# Side-chain preferences of a minibinder against a DUF507 protein

The target was a DUF507 domain-containing protein from Acidobacteriota: MRLSRDKVNQLAHAVTDAVAGLDEVEFVEDRNTIRLEVRKILEELLMQEARIDQAARQKIESQRRTIIEGSEEWSILYRKYYNEEVKKLGL

The starting design was a 66-residue minibinder: DDDDDDEEDLLLVLFMALEIAGELVKLVRFKGKTSREALREKVYKAVKKKVKKFEEEEEKEEEEEE

Computed backbone of the complex, before any changes:
Amino acid sequence: MRLSRDKVNQLAHAVTDAVAGLDEVEFVEDRNTIRLEVRKILEELLMQEARIDQAARQKIESQRRTIIEGSEEWSILYRKYYNEEVKKLGL
Amino acid sequence: DDDDDDEEDLLLVLFMALEIAGELVKLVRFKGKTSREALREKVYKAVKKKVKKFEEEEEKEEEEEE
């Protein structure tokens, strides 16, 4: 999934607002600082996701035969390799 | 009542929520019996809801003509 800069900002706001709504939780920094940290985490995660996607696609392309993107077999292998890459990162 | 047809997005949402929640635990103070798990659940729901809303907005934009 690809998220634009504006959507990343909206997501950071939504997360920060949701946590601020927890009565028994208090931010130790001001709210804008918390939001910017959430945004930074999201930006790093999206970069990692792009790398995982590329690695999974390269593994499919390295197969002995051509596997057509959009086919059922492609989707099965993509999900398998994607999950393997996620596990390598300890996520 | 909700359908679980967003399984493919679930992995990305869970991934984001876990990392965000892990950092937010360092930036909040718990004042009661609220647990780290409750924080994670709140983050997860917020991310899932927002991502679903983004998908709906993209569908509407694709249907509109410039």

The site comprised two largely nonpolar helical surfaces of the target, roughly K7 to V19 and I34 to E49, and the strand between them, V25 to F27. The binder laid its first helix along the I34 surface, paired a short strand with the target's strand, and returned its second helix along the K7 surface. All structures and outcomes here reflect computational prediction rather than laboratory measurement. Each mutant was built on the running best, and its substitutions were discarded unless it took that place.

## The two binder helices

The first mutant combined F15E and E23K in the first helix, where F15 had rested against target L45 and L91, and E23 against target I41. The pair was predicted to make the design bind better, and both were carried forward. E15 kept only the L45 contact, while K23 stayed on I41 and formed a salt bridge with target E37. Reversing a negative charge near E37 plausibly helped, although neither substitution was tested alone.

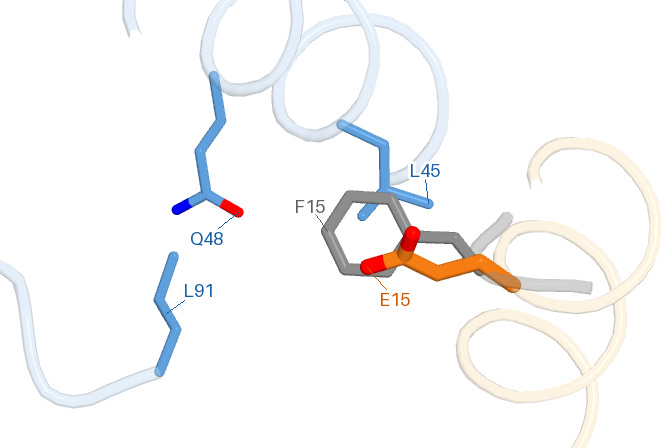
F15E beside target L45, Q48 and L91, with the old side chain gray, the new one orange and target residues blue. Only one of the repeated predictions is pictured each time, with dashes for its possible hydrogen bonds; the text goes by what most predictions agree on, which may be fewer bonds.

In the second helix, K42F and K50E replaced lysines lying against target A18 and L22, and target Q10, L11 and A14, respectively. Once they were introduced, the modelled binding became neither tighter nor weaker. F42 added target V19 and E50 let go of Q10, while binder V43 and A46 left target V15, so gains and losses may have cancelled.

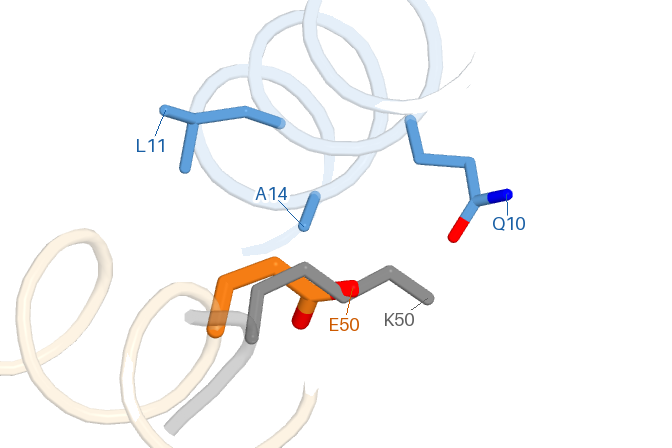
K50E with target Q10, L11 and A14.

The next mutant joined L24F and L27I, at leucines covering target V38, I34 and E37, to K50R and F54Y, at positions spanning target L3 to A14. Carrying these, the binder was severely impaired in predicted binding relative to the running best. It could not be placed reliably on the target. A bulky ring or a β-branched side chain may have fitted poorly where leucine had been, but the cause was not isolated.

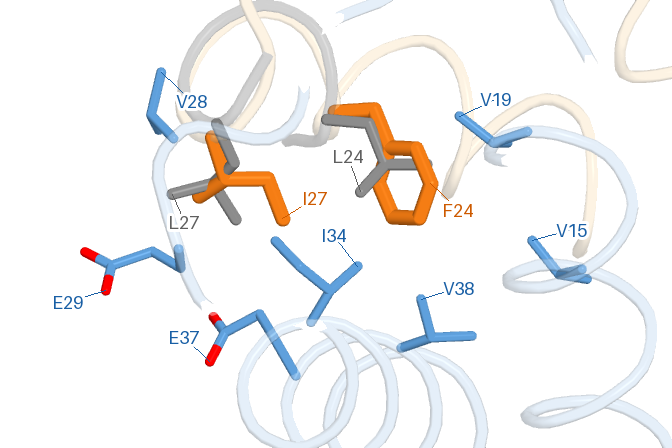
L27I and L24F among target V15, V19, I34, E37 and V38.

L27F was paired with E64A. Binder L27 had touched target I34 and E37 and shared a backbone hydrogen bond with target V28, whereas E64 had no lasting contact. The computed outcome was no real change in binding. F27 preserved those interactions and reached target E29, a gain perhaps offset by the loss of binder K23's salt bridge.

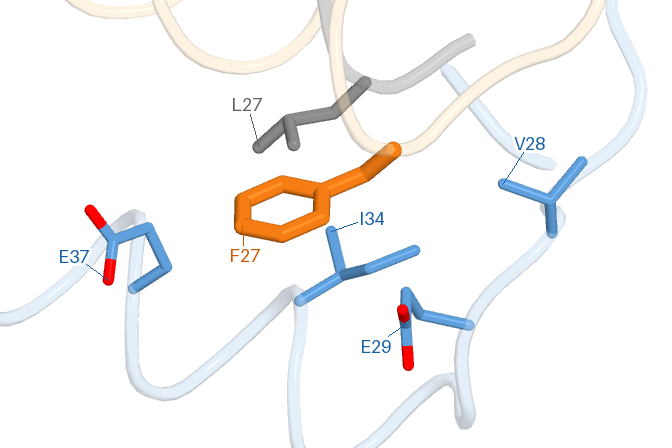
L27F with target V28, E29, I34 and E37.

E15L, E19Q, L24Q and K50L altered two glutamates on target L45, the leucine on target V38 and the lysine over target Q10, L11 and A14. Under these substitutions, predicted affinity moved downward. L15 and Q24 only grazed the target, L50 lost A14, and binder I20 left V38. Placing a polar amide among the target's valines was one likely cost.

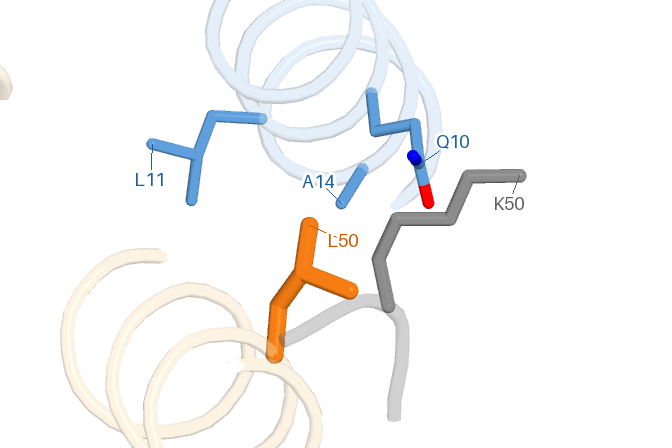
K50L with target Q10, L11 and A14.

E15W and K50S enlarged the residue on target L45 and shortened the one over target Q10, L11 and A14. The design was predicted to bind no differently. W15 spread across target L45, Q48, E49, I52 and L91, while S50 hardly reached L11 and A14. Either the effects balanced or neither position contributed much.

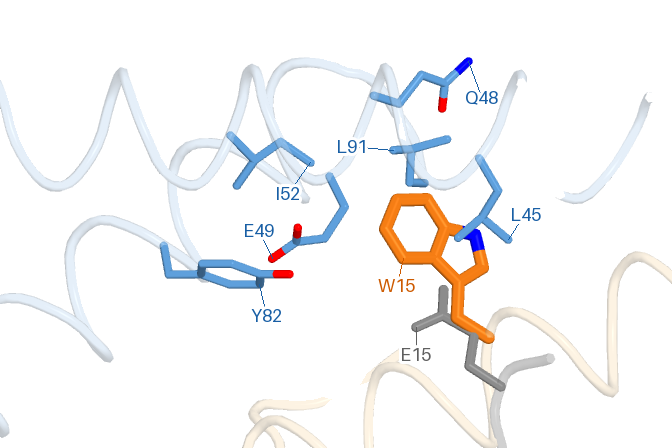
E15W with target L45, Q48, E49, I52 and L91.

## The strand pairing and its flanking helices

D1S, L27F, V28L and K31R came together. Binder D1 had no persistent contact, L27 lay on target I34 and E37, V28 on target V25 and F27, and K31 on target E24 and E26, with a salt bridge to the latter. With all four introduced, the design became a tighter binder in the prediction, and thus the running best. L28 now touched target V19 and F27, R31 retained the salt bridge, and binder F27 again reached target E29. Since L27F had brought no gain alongside E64A, the longer reach of leucine or arginine may have mattered, although no substitution could be credited individually.

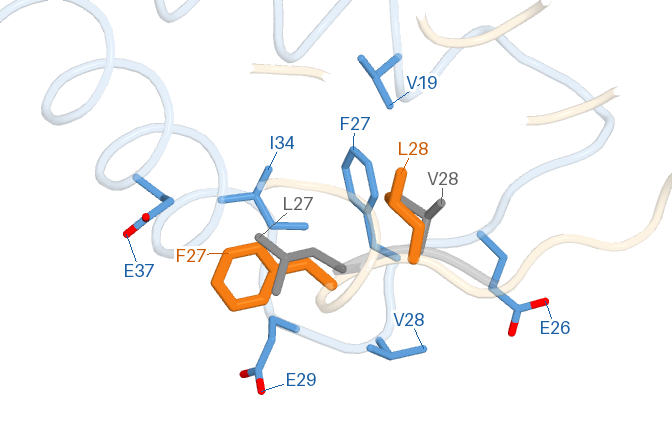
L27F and V28L among target V19, F27, E29, I34 and E37.

D9Q, L12F, V47A and E58S changed residues near the target's N-terminus: D9 and L12 had touched target M1, L12 also E49, V47 had met target L11, and E58 had paired with target K7. Carrying them, the binder was essentially unchanged in predicted binding. Q9 hydrogen-bonded to target E49 and the backbone of R2, L3 and L46, and F12 reached target L45, I52 and L91. Weaker packing by A47 and the lost salt bridge may have absorbed any benefit.

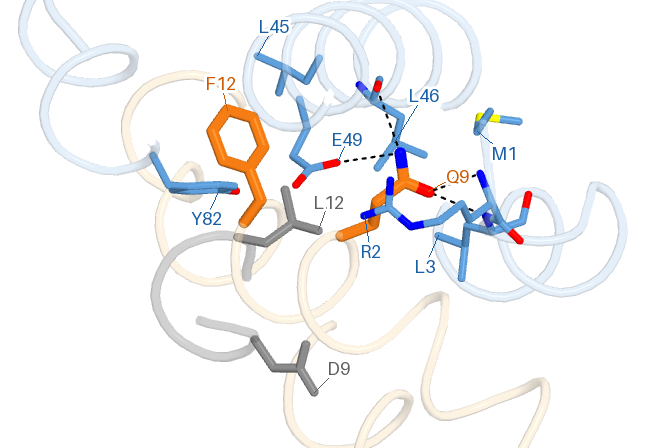
D9Q and L12F near target M1, R2, L3, L46 and E49, with the old binder laid onto the new pose.

I20L, L24Y, F30L and E58Y followed. I20 had sat against target V38, I41 and L42, L24 against target I34 and V38, F30 against target V25, and E58 opposite target K7. The predicted outcome was a large loss of binding, with no dependable arrangement of the complex. As with L24F, an aromatic ring at position 24 may have been too large, though other substitutions accompanied it both times.

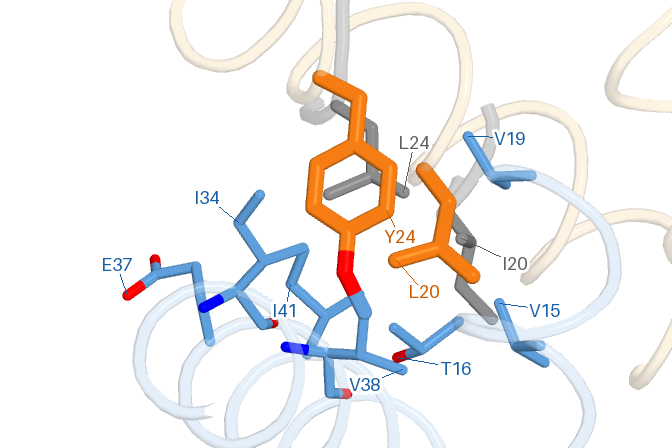
L24Y and I20L among target V15, V19, I34, V38 and I41.

V13L and L24I altered a valine that skimmed target M1 and the leucine on target I34 and V38. Under this pair, computed affinity fell sharply. L13 made no stable contact, I24 touched target V19 in place of its former partners, and contacts along the binder's second helix rearranged. Because isoleucine matches leucine in size, the result suggested that shape mattered at position 24, although V13L could have contributed.

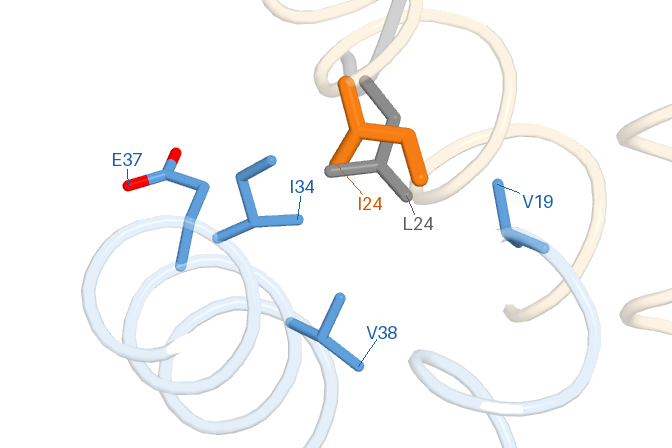
L24I with target V19, I34, E37 and V38.

G32Y and K42E replaced a loop glycine that brushed target E24 and the lysine on target A18 and L22. They were predicted to leave the design binding about as well as before. Y32 settled against E24 and E42 kept both partners, suggesting that position 42 packed through its carbon chain regardless of charge.

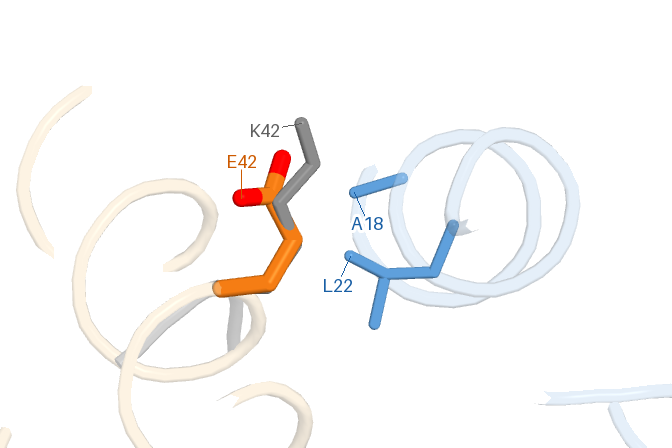
K42E with target A18 and L22.

L28E and V51N changed the strand leucine on target V19 and F27 and the valine on target M1. Once they were introduced, the design became a far weaker binder in the prediction, and no trustworthy complex emerged. Burying a carboxylate against nonpolar side chains is costly, which made L28E a likely, though unproven, cause.

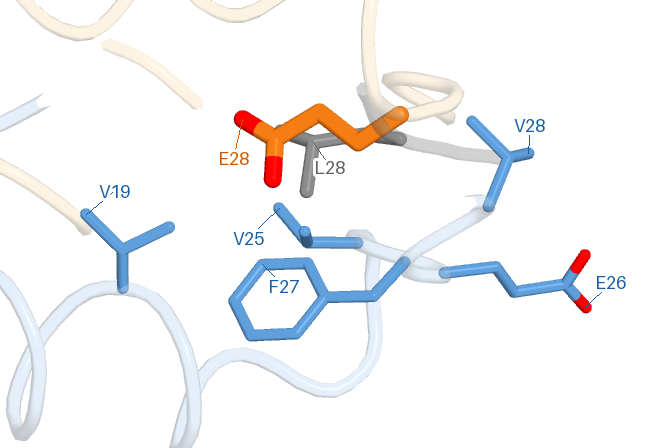
L28E with target V19, V25 and F27.

## The connecting loop and outer helical contacts

E7Y, E15S, E19P and G32Q were tested together. E7 had no regular partner, E15 and E19 lay on target L45, E19 also on I41, and G32 just reached target E24. Carrying these, the binder was greatly impaired in modelled binding. It shifted on the target, S15 lost contact, and binder M16 left target L42. Proline lacks the backbone hydrogen-bond donor that a helix needs, so P19 may have distorted the first helix.

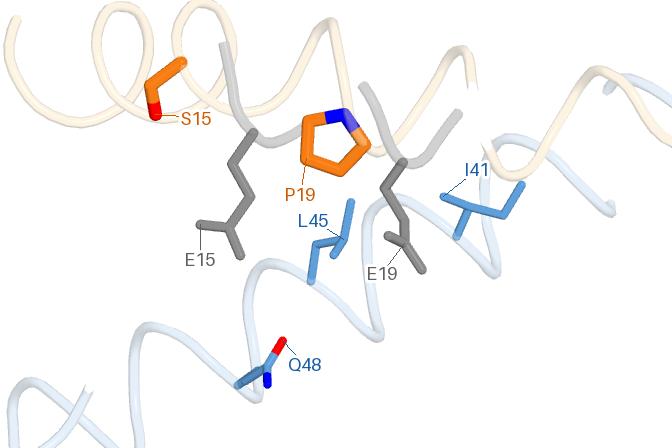
E19P and E15S with target I41, L45 and Q48.

T34L and K42F altered a loop threonine, by then without a steady partner, and the lysine on target A18 and L22. The outcome was no appreciable change in predicted binding. L34 touched target E24 and F42 kept the lysine's partners, again suggesting that position 42 was permissive.

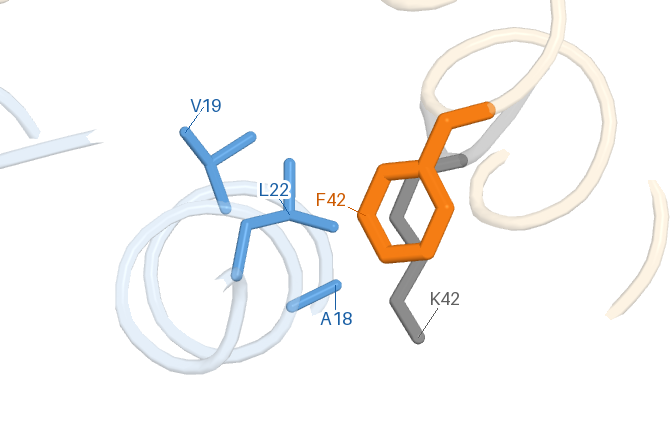
K42F with target A18, V19 and L22.

R31K and F54M replaced the arginine engaging target E24 and E26 and the ring on target L3, K7 and Q10. Under them, expected affinity dropped steeply. K31 kept its backbone hydrogen bond but made no salt bridge, M54 exchanged L3 for target L11, and binder D9 and L12 left target M1. Lysine had served at position 31 in earlier designs, so losing the ring may have mattered more, though the two effects were not separated.

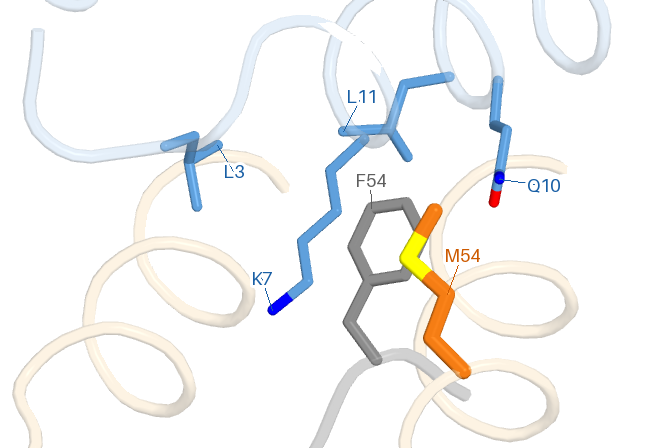
F54M with target L3, K7, Q10 and L11.

F27L, F30P, E56K and E58L were combined. Binder F27 had covered target E29, I34 and E37, F30 had met target V25, E58 had paired with target K7, and E56 had no stable contact. The substitutions were predicted to make the design bind worse. L27 lost E29, P30 lost V25, and L58 touched K7 without a salt bridge. Proline's poor suitability for a strand was one plausible reason.

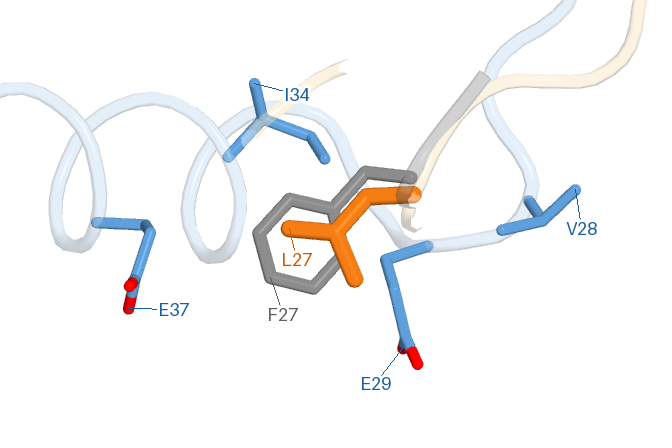
F27L with target V28, E29, I34 and E37.

## The interface as a whole

The best design overall carried F15E and E23K together with D1S, L27F, V28L and K31R. It had a confidently modelled interface and was predicted to bind far better than the start.

Its sequence was: SDDDDDEEDLLLVLEMALEIAGKLVKFLRFRGKTSREALREKVYKAVKKKVKKFEEEEEKEEEEEE

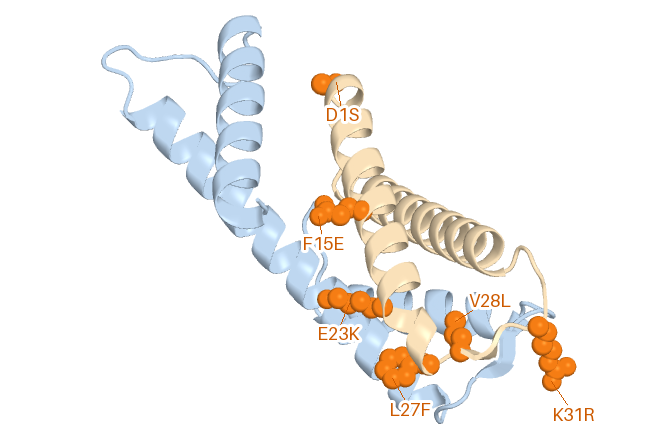
The final complex, with the target pale blue, the binder pale orange and side chains differing from the start as orange spheres.

The predictions favored a nonpolar first-helix face, binder M16, I20, L24 and F27, against target I34 to L46. Beside it, binder L28 and F30 covered target V19, V25 and F27, while R29 and R31 made backbone hydrogen bonds along the target's strand edge and salt bridges to its E26. On the second helix, aliphatic L39, V43, V47 and V51 and aromatic F54 completed the packing. Glutamate at binder position 15 and lysine at 23 were favored as a pair, while positions 15, 42 and 50 tolerated varied side chains.

Because substitutions always came in groups, what to avoid remained an inference. The predictions disfavored every mutant that replaced binder L24 or F54, as well as those with a charge at position 28 or proline in the first helix or strand. Additional contacts at the rim did not by themselves improve predicted binding.